The nanobody covered a compact patch on the CdiA-CT RNase A domain-containing protein from Methylosinus: the end of a helix, the loop after it, and a neighbouring proline-containing loop. Acidic side chains dotted this surface.

Target: MVTLYDHVGKEDVALIAALESKRIRIGLPFIGVIAYEPAVGSFDSRESANDHVNRVIETNKDRVDSVAEGRRDEVTLQRIFGFRTGKEAFLESGTSKPVVRWTFGVRVVLHADPTSDRGYRVRTAFPVNSRSGR

Starting nanobody: QVQLVESGGALVQPGGSLRLSCAASGFTFTDIFLRWYRQAPGKEREWVAGMRVRTGKASYEDSVKGRFTISRDDARNTVYLQMNSLKPEDTAVYYCNVLSDVDYWGQGTQVTVSS

Here is the predicted structure of the unmutated complex.
Amino acid sequence: MVTLYDHVGKEDVALIAALESKRIRIGLPFIGVIAYEPAVGSFDSRESANDHVNRVIETNKDRVDSVAEGRRDEVTLQRIFGFRTGKEAFLESGTSKPVVRWTFGVRVVLHADPTSDRGYRVRTAFPVNSRSGR
Amino acid sequence: QVQLVESGGALVQPGGSLRLSCAASGFTFTDIFLRWYRQAPGKEREWVAGMRVRTGKASYEDSVKGRFTISRDDARNTVYLQMNSLKPEDTAVYYCNVLSDVDYWGQGTQVTVSS
């Protein structure tokens, strides 16, 4: 399980290193189609991460209820805001050098969890700019 | 170790009724989701009905609501699915499932609704 620690308060160098690690794991040398993870994001602090995640959850009641009631095992929620949510290291086309930029969205992955009071847990959350890798 | 064994699947005519059972062992009915899934030939497995044991709240997929009822008997450690007003579209292998920290699945029981 990926924790919020992996996505909070990271330095640019750490984000670039994490992005490079994901490129290596995904980029198999012999397959004709290679999928790259286009970005790795970090919230600025635990406090802002918690606030942003709660805002995403509050605006996605139907999909949150689906995991809270055990109808689905997992849902991915995303919202774009009018304010900065954090930063990310990203690759424009897989051949560019990584750059760090501000983010204005948040992605949250929830898992059904019958042992939790709410019926779900946050598996991971991180700031993003778009649904695709840009 | 959790074990789930389904029974009660049969061939029935449209409009008929059937009660599926799922005998469970190796756990206590507490902080779990009890669930029924089904899989028709050539289709993905789909959630049909579930119950959160902690609250007793049951929920149903829209196409079965009002026709199917999930229930349990804690003394027998058994989960039931009462299926009424069966339609050909309900034809599938039905699976019992328990979610705790991990999923547990039965091996399935065949329900066929045909004239």

All structures and binding effects here were predicted, not measured. Numbering runs sequentially along each chain, without an antibody scheme, and every substitution was in the binder.

In the starting design, the first baseline, binder F33 lay against target A68, E69, G70 and P114. Binder R35, R54 and K57 formed salt bridges with target D73, D117 and E69, respectively. Each mutant was built on the baseline, meaning the best design so far, and compared with it.

## Mutant 1

With I to W at position 32, F to N at 33 and R to E at 52 in place, predicted binding was far weaker than the baseline's. No reliable pose emerged. F33 had bridged both halves of the patch, and R52 had hydrogen-bonded to the backbone of target P114, S116 and D117. Losing the ring or bringing an acid near target D117 could each have hurt.

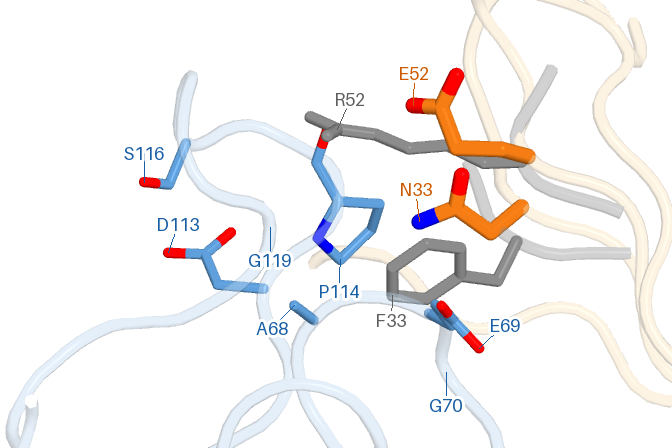
F to N at 33 and R to E at 52, overlaid on the baseline pose near target E69 and P114, with old side chains gray, new ones orange and target residues blue. Dashes in these pictures mark polar contacts in a single prediction; the text counts only contacts that most of the models share.

## Mutant 2

In the modelling, D to L at position 31, R to Y at 52 and K to H at 57 appeared to compromise binding severely. The binder could not be placed confidently. D31 had rested on target T115, but removing two positive charges from an acidic site may have mattered more.

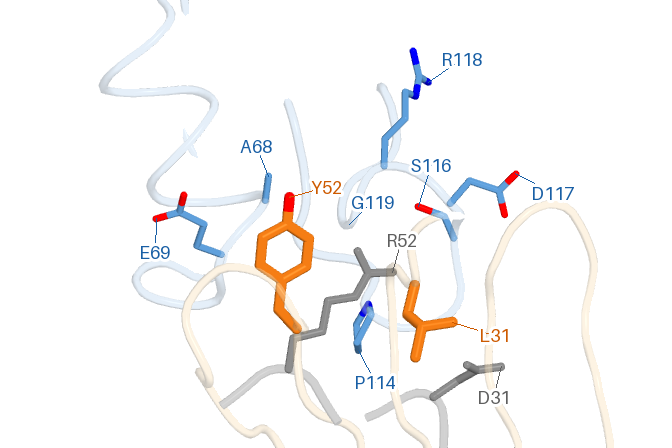
R to Y at 52 and D to L at 31, with target P114, S116 and D117.

## Mutant 3

Introducing R to Y at position 35 and R to M at 52 gave a steep decline in predicted binding, with no dependable pose. R35 had held both the charge of target D73 and the backbone of target G70, a double role that neutral tyrosine presumably could not fill.

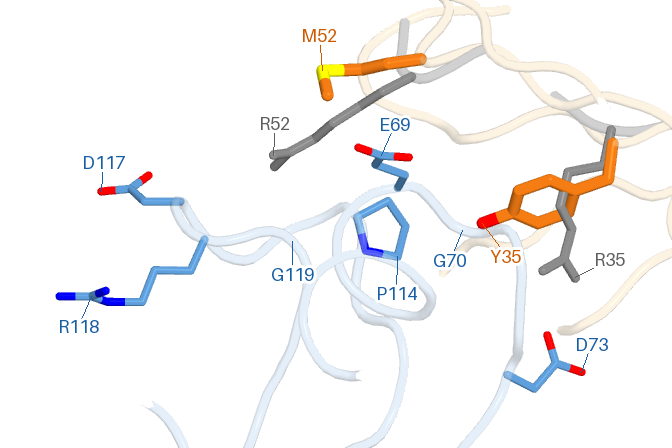
R to M at 52 and R to Y at 35, overlaid on the baseline pose near target G70, D73 and P114.

## Mutant 4

With D to R at position 31 and D to N at 103, predicted binding was stronger. R31 kept the packing on target T115, hydrogen-bonded to its backbone and added a salt bridge to target D117. D103 had sat close to the like-charged target D73, whereas N103 hydrogen-bonded to it. Both substitutions removed an acid facing an acidic surface, so either could explain the gain. This became the baseline.

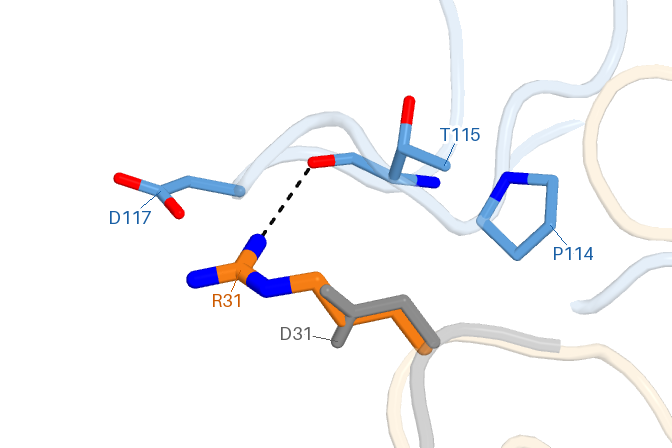
D to R at 31, with target P114, T115 and D117.

## Mutant 5

Computationally, F to Y at position 33 and R to Y at 35 appeared to damage binding badly. No trustworthy pose was found. Tyrosine could not replace R35's salt bridge to target D73, and the extra hydroxyl at 33 may have disturbed packing against target E69, G70, A112 and P114.

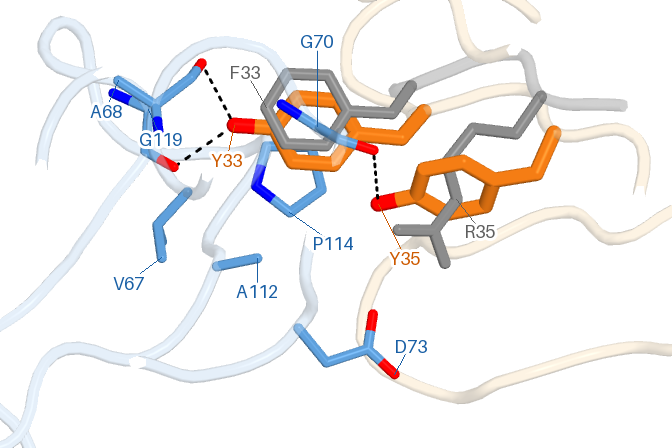
F to Y at 33 and R to Y at 35, with target G70, D73 and P114.

## Mutant 6

Substituting R to Y at position 31 and F to Q at 33 brought a large drop in predicted binding and left the pose unresolved. The likely costs were R31's charge pairing with target D117 and the flat, nonpolar face that F33 had offered target P114.

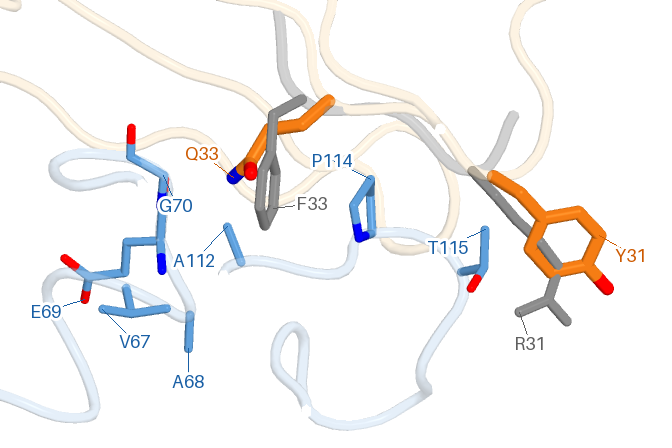
F to Q at 33 and R to Y at 31, with target G70, P114 and T115.

## Mutant 7

With K to W at position 57 and S to D at 100, modelled binding was weaker. W57 only grazed target E69, where lysine had made a salt bridge, and D100 lost serine's faint contact with target P114. Elsewhere, binder R31 lost its bonds to target T115 and D117. New backbone hydrogen bonds to target A68 and E69 apparently did not compensate.

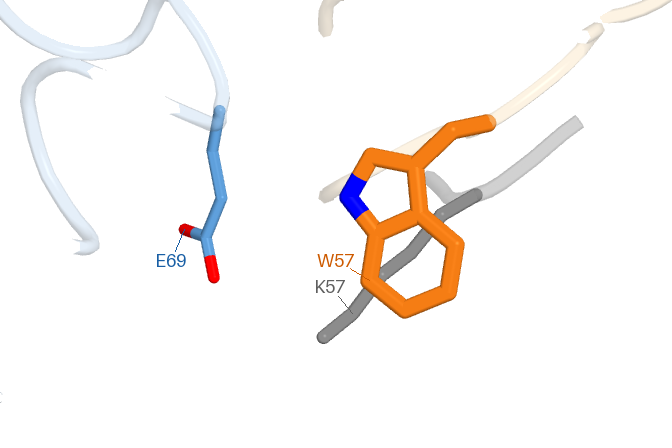
K to W at 57, with target E69.

## Mutant 8

By prediction, R to L at position 31 and F to Q at 33 appeared to weaken binding greatly, and no clear pose formed. As in mutant 6, both the charge facing target D117 and the ring against target P114 were gone, so their effects could not be separated.

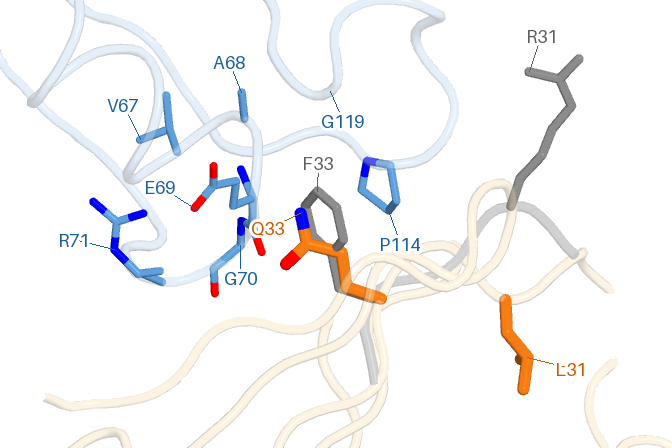
F to Q at 33 and R to L at 31, overlaid on the baseline pose near target E69, G70 and P114.

## Mutant 9

Introducing R to P at position 31 and S to L at 59 produced a sharp fall in computed binding, without a credible pose. Proline could not reproduce R31's bonds to target T115 and D117 and might have distorted CDR1. Leucine may have crowded target E69 and R71, which S59 had only brushed.

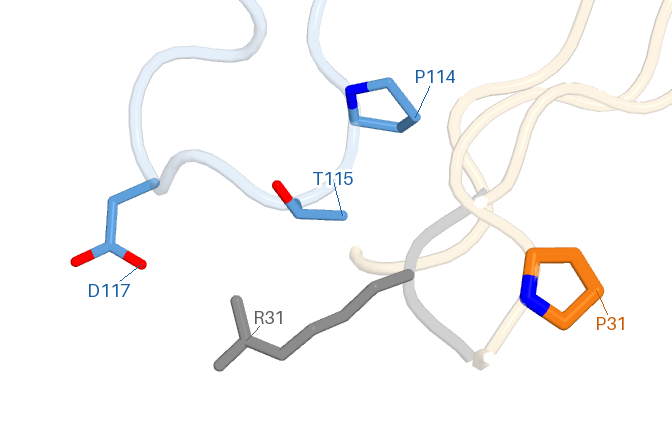
R to P at 31, overlaid on the baseline pose near target P114, T115 and D117.

## Mutant 10

With F to M at position 33 and N to H at 103, binding was predicted to be weaker. H103 retained the hydrogen bond to target D73. M33 still lay against target E69, G70 and P114 but no longer reached A112, and binder K57 lost its salt bridge. This suggested that a flexible chain filled the site less well than a ring, though histidine may have contributed.

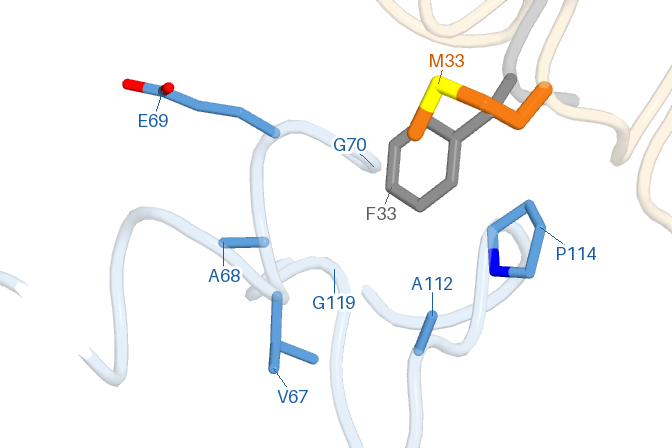
F to M at 33, with target E69, G70, A112 and P114.

## Mutant 11

In the modelling, I to V at position 32, R to L at 52 and K to R at 57 appeared to boost binding. Position 52 traded backbone hydrogen bonds to target S116 and D117 for nonpolar packing on P114. Position 57 gave up its salt bridge to target E69 and instead bonded to the target backbone at A68 and D117. V32, like isoleucine, hardly met the target.

Binder R54 also gained contacts with target T115 and S116, while binder R31 lost its polar bonds. R57 plausibly took over R52's backbone-binding role, but no substitution was tested alone. This became the baseline.

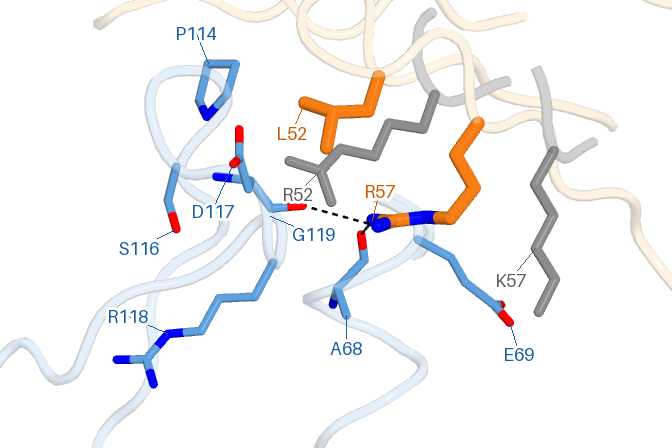
R to L at 52 and K to R at 57, with target A68, E69, P114 and D117.

## Mutant 12

Combining V to W at position 32, F to I at 33 and R to Y at 57 gave a large decline in predicted binding. With the pose uncertain, the cause was too. Branched isoleucine may have fitted poorly between target G70 and P114, and R57's backbone bonds were probably lost.

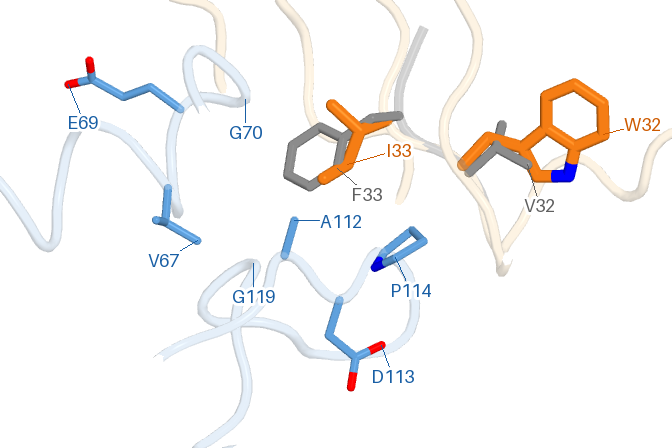
F to I at 33 and V to W at 32, with target E69, G70 and P114.

## Mutant 13

With R to N at position 31 and R to K at 57, predicted binding was about the same, and the baseline stayed. N31 rested on target T115 as arginine had, while K57 made no lasting contact. R57's bonds to target A68 and D117 therefore seemed dispensable here.

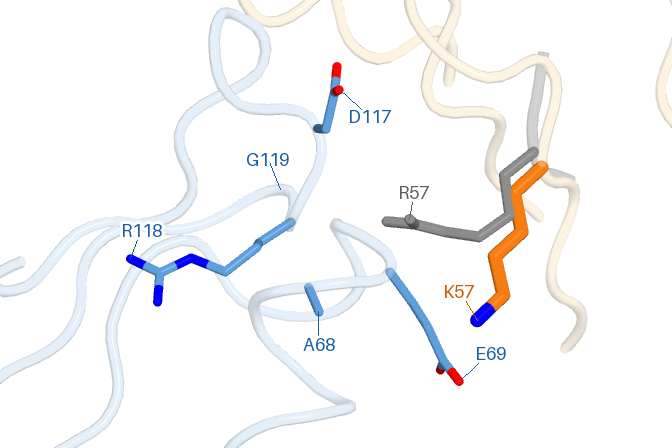
R to K at 57, with target A68, E69 and D117.

## Mutant 14

Computationally, L to H at position 52 and R to T at 57 appeared neutral and were not carried forward. H52 kept the packing on target P114 and added hydrogen bonds to the target backbone at P114 and S116. These may have offset T57's lack of steady contact.

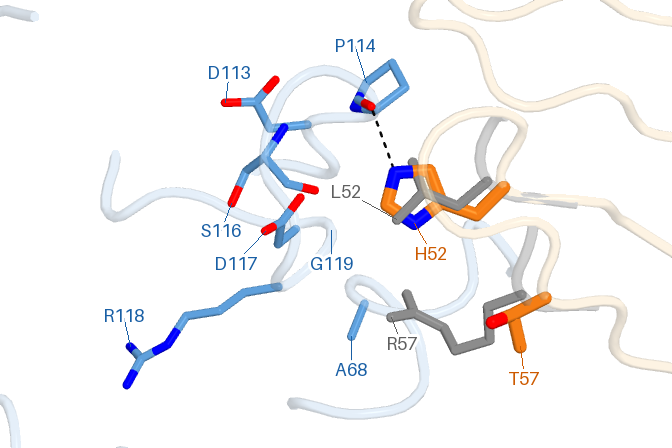
L to H at 52 and R to T at 57, with target A68, P114, S116 and D117.

## Mutant 15

Introducing F to Y at position 33, R to D at 54 and R to W at 57 led to far poorer predicted binding and no reliable pose. R54 had lain along target T115, S116 and D117, pairing with the last, so aspartate probably turned attraction into repulsion.

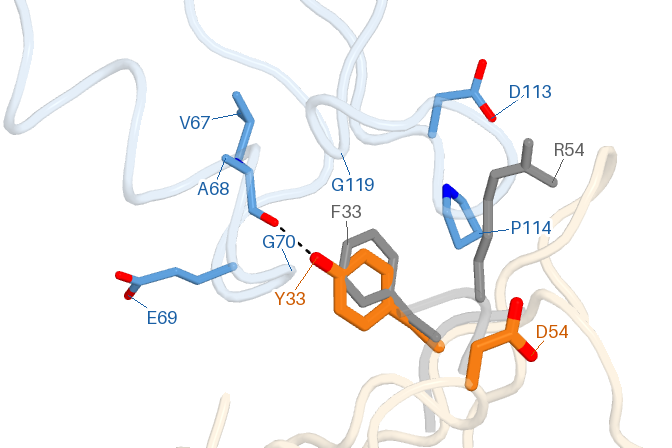
F to Y at 33 and R to D at 54, with target E69, G70 and P114.

## Mutant 16

With F to Y at position 33, R to H at 54 and R to W at 57, modelled binding was far weaker. Y33 kept the ring's packing and added backbone hydrogen bonds to target V67, A68 and G119. However, H54 replaced arginine's broad contact with just a hydrogen bond to target D117, and W57 had no stable partner. Those losses likely outweighed the new bonds.

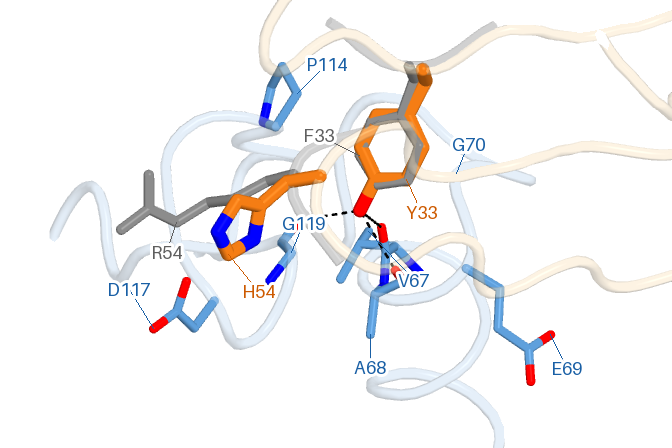
F to Y at 33 and R to H at 54, with target V67, A68, D117 and G119.

## What the target wanted

Mutant 11 was the best overall, with better predicted binding than the start and a moderately confident interface. It carried R31 and N103 from mutant 4, plus V32, L52 and R57.

Final nanobody: QVQLVESGGALVQPGGSLRLSCAASGFTFTRVFLRWYRQAPGKEREWVAGMLVRTGRASYEDSVKGRFTISRDDARNTVYLQMNSLKPEDTAVYYCNVLSDVNYWGQGTQVTVSS

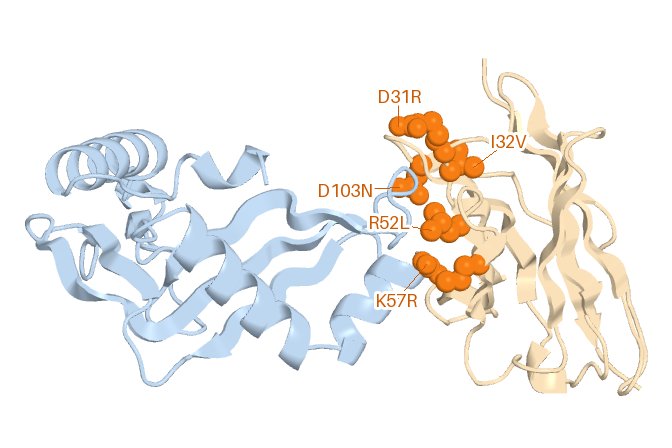
The final complex, with the target pale blue, the binder pale orange and side chains that differ from the start as orange spheres.

The predictions favored binder F33 between the target's helix end and P114, flanked by binder R35 and R54 pairing with target D73 and D117. Every mutant that altered one of these three fared worse, although always alongside other substitutions.

Elsewhere on the binder, they favored a neutral hydrogen-bonding residue at 103 and leucine or histidine at 52 against target P114. Position 31 tolerated arginine or asparagine, and 57 tolerated arginine, lysine or threonine. On the same combined evidence, the things to avoid were new acids facing this patch, aromatics at 57, tryptophan at 32, and leucine, tyrosine or proline at 31.